Scientist: Which surface of MmcQ, the Enterobacterales protein, does this nanobody cover? Both chains are numbered sequentially, without an antibody numbering scheme.

The target sequence is: MNRQQLFEHISQTYQIEPDYPWKKHSEYAVLRHPRHRKWFALVFPLESHKLGLDAGPVVQVMNIKTHPELTGSLRQQHGVYPAYHMNKEHWISLTLENGLPDSEIIALLDDSFSLTF

The starting nanobody is: QVQLVESGGGLVQPGGSLRLSCAASGFSISEAAINWYRQVPGQGLEWVTSIGSNGATTYADSVKGRFTVSRDNPKSTVSLQMNSLKPEDTGVYYCMANPESSPFEEHWGQGTQVTVSS

Here is the predicted structure of the unmutated complex.
């Protein structure tokens, strides 16, 4: 899925819009619970080599929280990586395209929303 | 290296005002998002307000119209002006930074006590 499709799902399901708190990282999107403001997803462009891949294109990445018991098995799947610059026990990074099916990306996002509630 | 220190807390009567400061060293405050949280007795940590490095401000519903967050980038500070204080505003107030150089890292201050009581 692409970034716009993801944000449309979040808007329709949770009535939450992304915010962009950084001037020099204007495309870094934070998805937060409206009351307590914890992050349940971060969506940002990232150079492929920073995920441990060969030098390649910039990809759209989402960081989400997951169960620590599942992070190891999730990271064995194509398009799922140790969390970029977040706690790797509780968070994972996934590419929005050329990785997991859209339905699985949505399920992991929804799990992150529930885990951070 | 990176350090945040809150100040300006104290005891104030209901309806009074306080101005909190968050002083930053070890990074440029103009290149960080700054967040205020409070630890309210008997409750968890509660978000109060944020100011992005782009200048955008957001406020919790419970403080809108009473609190104002602002920057003094030359002094490397962010201030929280708190007006019309209520007993439910009592708590320890923390500032937290997300610098542009490390946006996903949280850098917390030590907190300052605010007590609103007659």
């Amino acid at each position: 899925m692409n970034r716009q499709q993801l944000f449309e799902h979040i808007s329709q399901t949770y009535q939450i819009e992304p915010d962009y708190p950084w001037k020099k990282h204007s495309e870094y999107a934070v998805l937060r619970h409206p009351r307590h403001r914890k992050w349940f997803a971060l969506v940002f462009p990232l150079e492929s080599h920073k995920l441990g891949l060969d030098a390649g294109p910039v990809v759209q990445v989402m960081n989400i929280k997951t169960h620590p018991e599942l992070t190891g098995s999730l990271r064995q799947q194509h398009g799922v990586y140790p969390a970029y610059h977040m706690n790797k026990e509780h968070w994972i990074s996934l590419t929005l395209e050329n990785g997991l099916p859209d339905s699985e990306i949505i399920a992991l996002l929804d799990d992150s929303f529930s885990l951070t509630f | 290296q990176v350090q945040l220190v809150e100040s300006g807390g104290g005891l104030v009567q209901p309806g009074g005002s306080l101005r909190l400061s968050c002083a930053a060293s070890g990074f440029s405050i103009s290149e960080a998002a700054i967040n205020w949280y409070r630890q309210v007795p008997g409750q968890g940590l509660e978000w109060v307000t944020s100011i992005g490095s782009n200048g955008a401000t957001t406020y919790a519903d419970s403080v809108k119209g009473r609190f104002t967050v602002s920057r003094d980038n030359p002094k490397s500070t962010v201030s929280l002006q708190m007006n019309s204080l209520k007993p439910e505003d009592t708590g320890v107030y923390y500032c937290m930074a997300n610098p542009e150089s490390s946006p996903f890292e949280e850098h917390w201050g030590q907190g300052t006590q605010v007590t609103v009581s007659s």

Colleague: It covers a patch of loops rich in aromatic and basic side chains, including target Y20 through H25, Y28, R37, W39, H85 and M86. All three of the binder's CDR loops take part, and its framework W47 rests against target R37. Every structure and outcome here is computed, and none has been measured.

Scientist: What does S53I in the binder's CDR2 do?

Colleague: It is predicted to be severely damaging. The serine hydrogen-bonds to the backbone of target P21 and K23. Isoleucine has no hydroxyl and branches close to the main chain, which may fit poorly here, but the variant yields no reliable complex to check. The starting design remains our reference, the best so far.

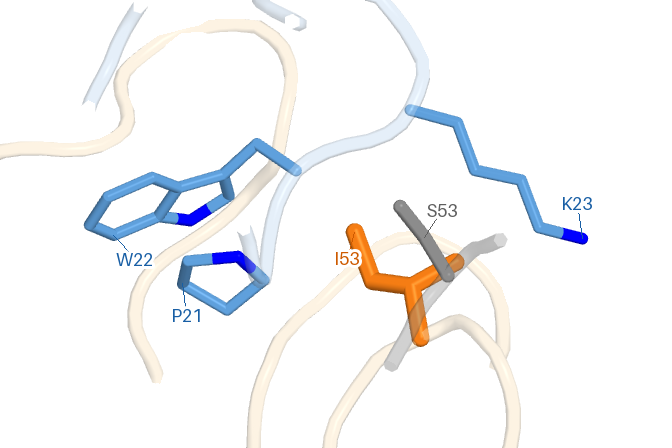
S53I beside target P21, W22 and K23, with the old side chain gray, the new one orange and target residues blue. Here and below, any dashes link polar atoms that lie close in one sampled model; a bond that most other predictions lack is treated as absent in the text.

Scientist: And S53E/F104D, with acids in CDR2 and CDR3?

Colleague: The calculation strongly disfavors it and cannot place the binder confidently. Binder F104 normally lies against target Y28, W39, L42, F44, Y84, H85 and M86. Burying a charge in that largely nonpolar setting could be costly, but the serine is lost too, so neither substitution can take the blame alone.

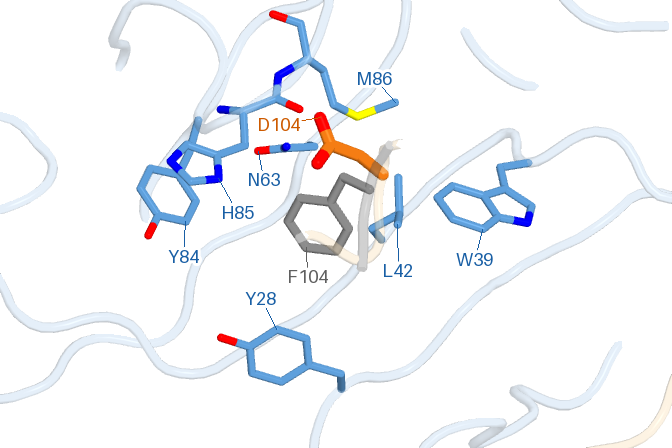
F104D laid onto the reference pose, among target Y28, W39, L42, Y84, H85 and M86.

Scientist: What about F104I, which stays hydrophobic?

Colleague: That variant is inferior by the score. Of the ring's target partners, isoleucine keeps only M86. Binder P103 picks up target W39 and H85, while binder N98 stops packing against target W22. The new contacts apparently fail to make up the loss.

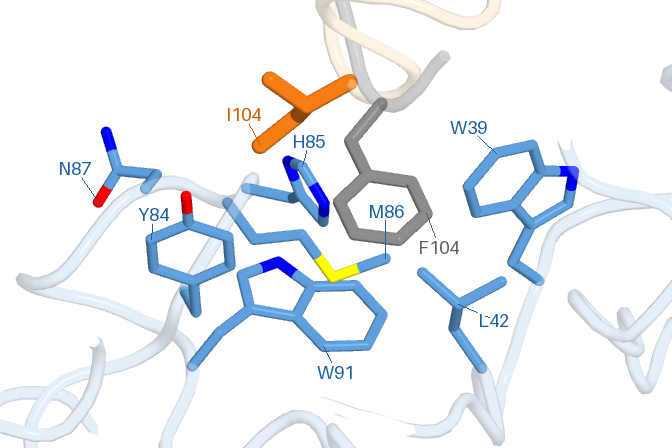
F104I with target W39, L42, Y84, H85 and M86.

Scientist: How does P99F/E100Y, in the same loop, fare?

Colleague: It is computed to be very unfavorable. Binder P99 only grazes target W22, but binder E100 lies against target W22 and K24 and hydrogen-bonds along K23 to H25. Two large rings might crowd this stretch or reshape CDR3, though there is no dependable pose to tell.

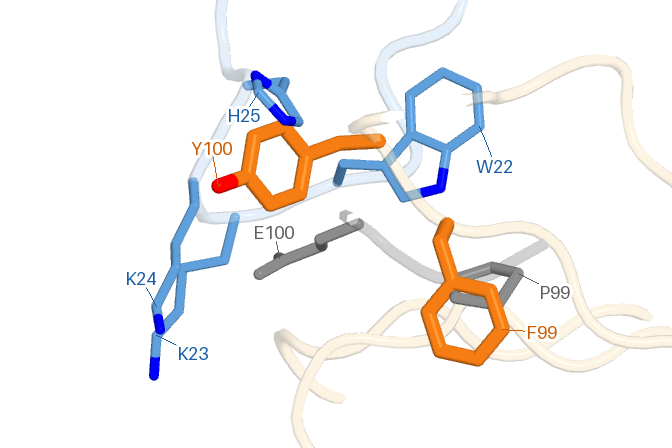
P99F/E100Y laid onto the reference pose, beside target W22, K23, K24 and H25.

Scientist: Suppose a side chain goes altogether, with F104G?

Colleague: That is predicted to be advantageous, and it becomes the reference. The ring's extensive packing gives way to a backbone-to-backbone hydrogen bond with target H85. Binder P103 also settles against H85, although binder N98 loses its packing on target W22. Glycine's small size and flexibility may let the main chain approach in a way that phenylalanine and isoleucine do not.

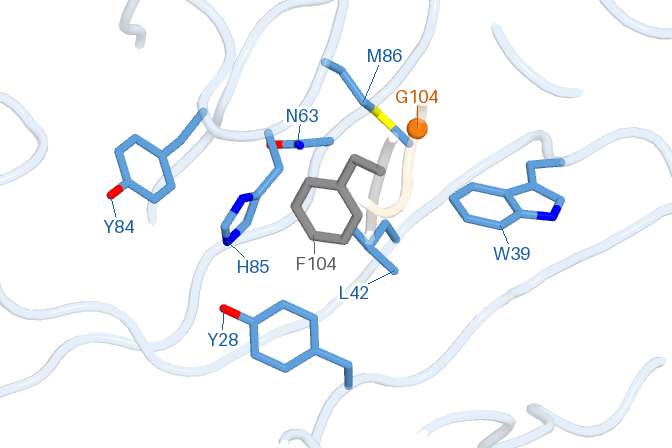
F104G with target Y28, W39, L42, Y84, H85 and M86.

Scientist: With that carried forward, what comes of S53A/S102V?

Colleague: It is far inferior by the score, with no trustworthy bound arrangement. Alanine removes the hydroxyl facing the backbone of target P21 and K23, while valine replaces a CDR3 serine that merely brushes target H85. Lost hydrogen bonding or an altered loop could be responsible.

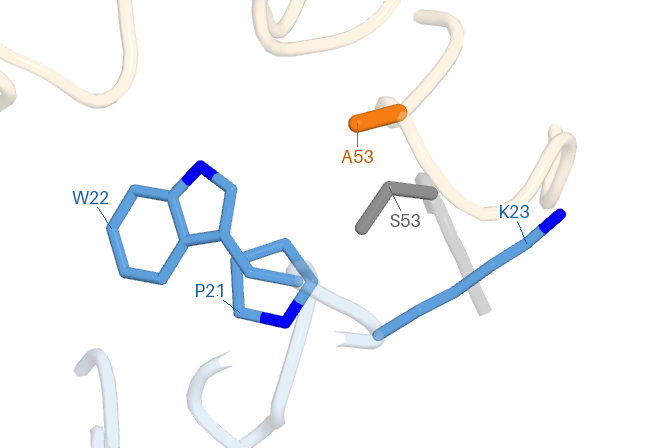
S53A beside target P21, W22 and K23.

Scientist: And N54D/T58N, both in CDR2?

Colleague: This pair is heavily disfavored by the calculation. Binder D54 still leans on target K23 but loses the asparagine's hydrogen bond to the backbone of target Y20, plausibly because a carboxylate cannot donate one. Binder position 58 also gives up a faint contact with target R37. Their shares of the cost are unknown.

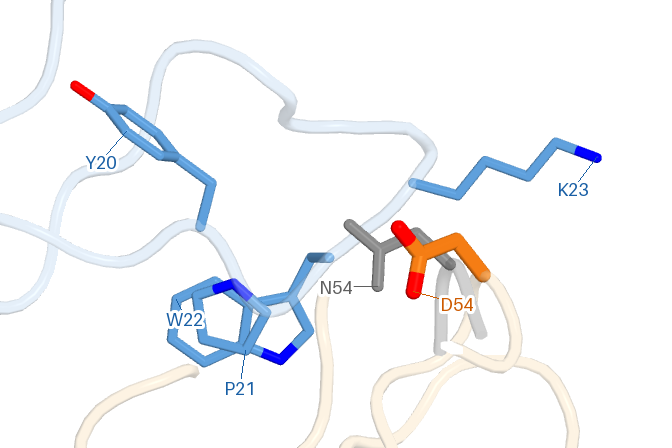
N54D with target Y20, P21, W22 and K23.

Scientist: What happens with G104L in CDR3?

Colleague: It is predicted to be highly damaging. The glycine's backbone bonds to target H85, whereas the leucine variant gives no convincing complex. Taken with isoleucine, this suggests that an aliphatic side chain offers neither glycine's close approach nor phenylalanine's broad packing.

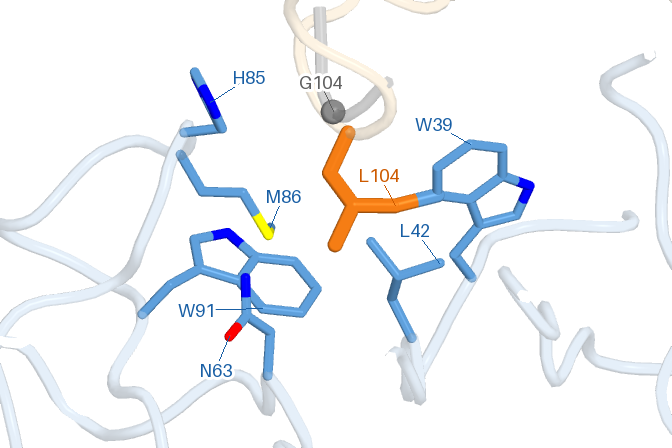
G104L among target W39, L42, H85, M86 and W91.

Scientist: How about N98W/S102E, also in CDR3?

Colleague: That is computed to be strongly unfavorable. Binder N98 hydrogen-bonds through its backbone to target W22 and rests on target W39, where another tryptophan may not fit. The glutamate also puts a charge near target H85. With the pose unresolved, either explanation remains a guess.

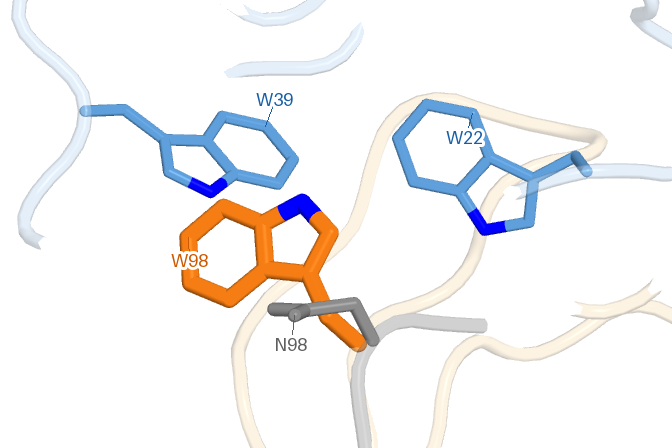
N98W laid onto the reference pose, with target W22 and W39.

Scientist: What does S53Y do in CDR2?

Colleague: It is predicted to be tolerated, about level with the reference, so it is not carried forward. Tyrosine trades the serine's hydrogen bonds for packing across target P21, W22 and K23. In CDR1, binder E31 and A33 gain backbone-to-backbone bonds with target K23 and P21 respectively, and E31 packs against target K24. Binder N54, however, lets go of target Y20 and K23. The gains and losses seem to cancel, and a flat ring may suit this loop better than branched isoleucine.

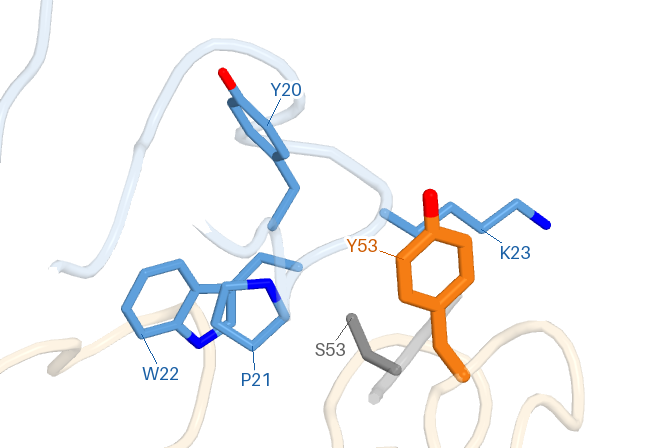
S53Y beside target Y20, P21, W22 and K23.

Scientist: And S53F/E100D, spanning CDR2 and CDR3?

Colleague: The calculation favors it, making it the new reference. Phenylalanine covers target P21, W22 and K23, with the same CDR1 gains and binder N54 losses as tyrosine, while binder E31 loses its salt bridge to target K24. The shorter binder D100 keeps its packing on target W22 and has a backbone hydrogen bond to H25, but gives up K24 and the packing on H25. Neither substitution appears alone, so the credit belongs to the pair.

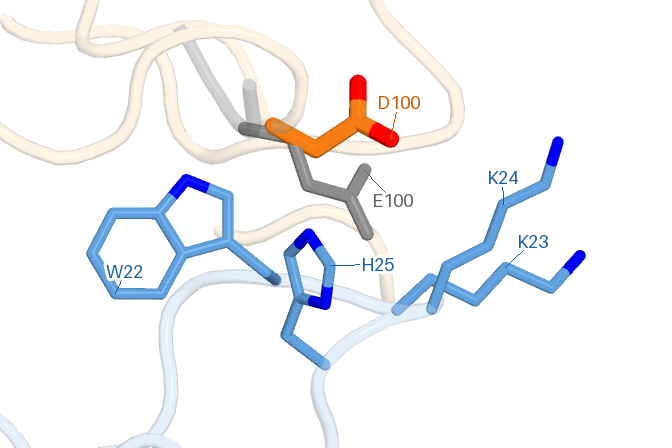
E100D with target W22, K23, K24 and H25.

Scientist: From there, what about A33Y in CDR1?

Colleague: It is greatly inferior by the score. Binder A33 sits against target P21 and shares a backbone hydrogen bond with it. Tyrosine probably needs more room than that spacing allows, and the variant cannot be positioned with confidence.

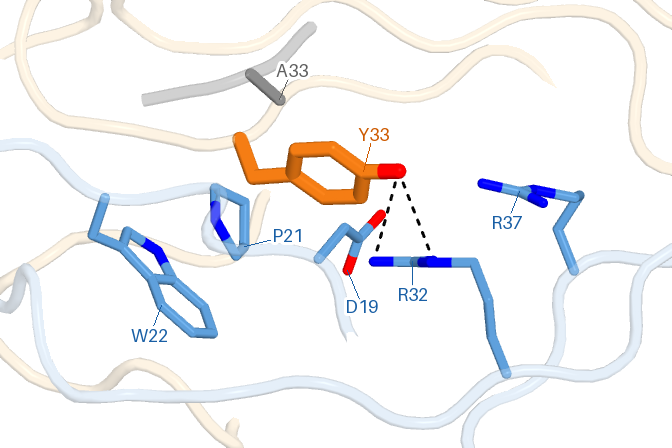
A33Y with target D19, P21, W22, R32 and R37.

Scientist: How does N98L in CDR3 compare?

Colleague: It is computed to be very unfavorable. Leucine keeps the contacts with target W22 and W39 and adds packing on P21 and W22. Binder E31 regains its salt bridge, and binder P99 and D100 gain hydrogen bonds to target W22 and K23 respectively. Yet both CDR1 backbone bonds, to target K23 and P21, disappear. That pairing may matter more than everything gained.

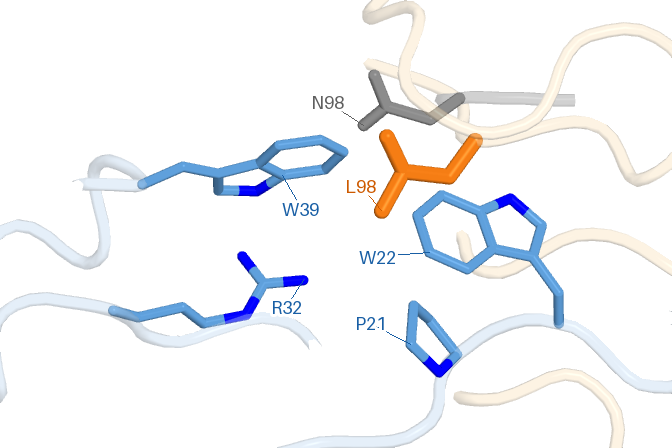
N98L among target P21, W22, R32 and W39.

Scientist: What of A32L in CDR1?

Colleague: It is essentially neutral by the score, and the reference stands. Either side chain only skims target P21 and W22, which may explain the tolerance. Binder E31 gains packing on target K23 and the salt bridge to K24, and binder N98 gains packing on target W22, without a clear net benefit.

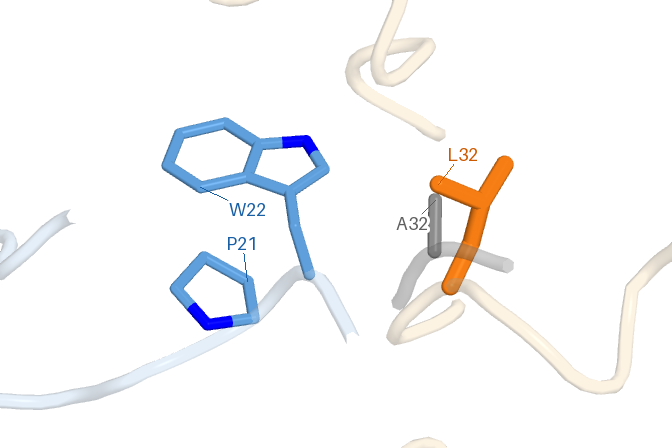
A32L beside target P21 and W22.

Scientist: And E31Q/A33L, on either side of it?

Colleague: That pair is predicted to be severely damaging, leaving no credible pose. It changes both CDR1 residues that pair with the target backbone. Leucine may crowd target P21, as suspected for tyrosine, but removing the charge beside target K24 could contribute too.

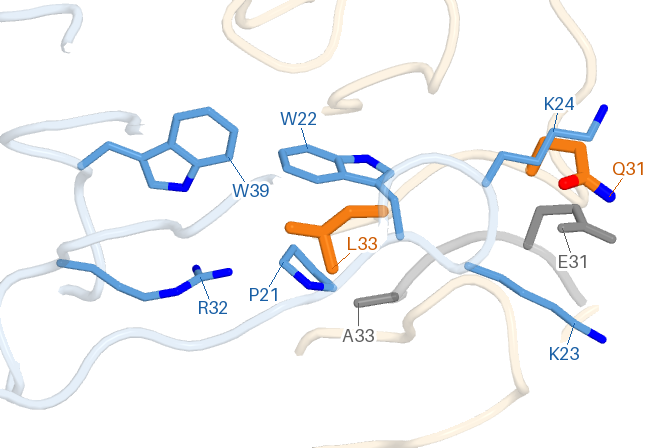
E31Q/A33L with target P21, W22, K23, K24, R32 and W39.

Scientist: What does P99V do in CDR3?

Colleague: It is disfavored by the calculation. Valine, like proline, hardly reaches target W22, while binder E31 regains its salt bridge and binder N98 packs against W22. These contacts don't explain the decline. Proline may help hold the loop's shape.

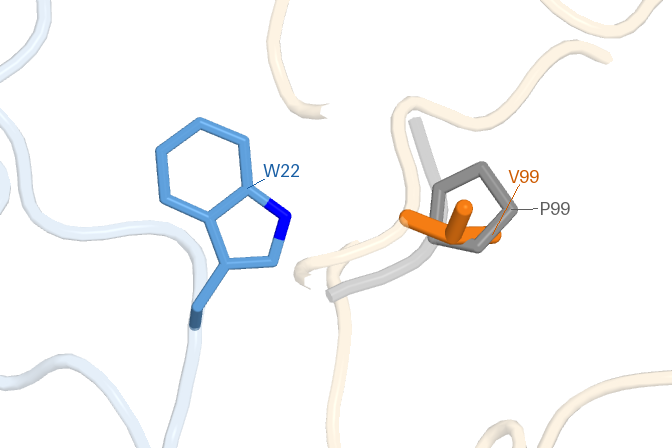
P99V beside target W22.

Scientist: Which design comes out best overall?

Colleague: The one carrying S53F/E100D/F104G. It is far superior to the start by the score, though its predicted interface is only moderately confident.

Its sequence is: QVQLVESGGGLVQPGGSLRLSCAASGFSISEAAINWYRQVPGQGLEWVTSIGFNGATTYADSVKGRFTVSRDNPKSTVSLQMNSLKPEDTGVYYCMANPDSSPGEEHWGQGTQVTVSS

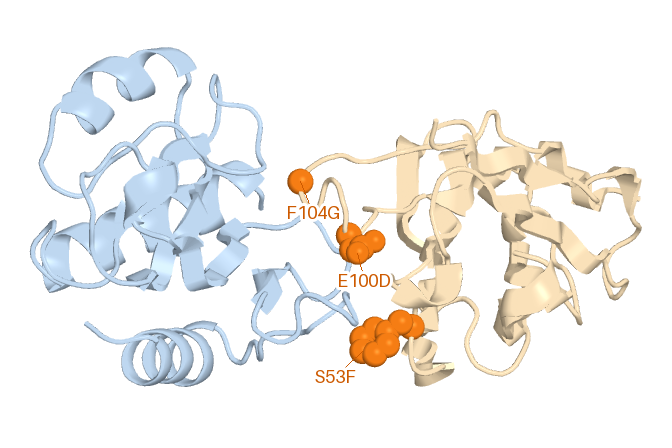
The whole final complex, with the target pale blue, the binder pale orange and the substitutions S53F/E100D/F104G as orange spheres.

Scientist: So what does this target want from a binder?

Colleague: The predictions favor a close fit along target P21 to H25, with backbone hydrogen bonds as well as packing. Binder E31 and a small A33 pair with that backbone, while F53 lies across it and D100 meets target W22 and H25, those two substitutions being favored together. In the binder's CDR3, the predictions prefer asparagine at 98 beside target W22 and W39, proline at 99, and glycine at 104, next to where P103 rests on target W22, Y28 and H85. Binder W47 covers target R37, though neither it nor P103 is varied.

They argue against isoleucine at binder position 53, bulk at 33, leucine at 98, valine at 99, and leucine or isoleucine at 104, whereas position 32 has room for leucine. Extra contacts alone are a poor guide here, especially when they come at the expense of the backbone pairing.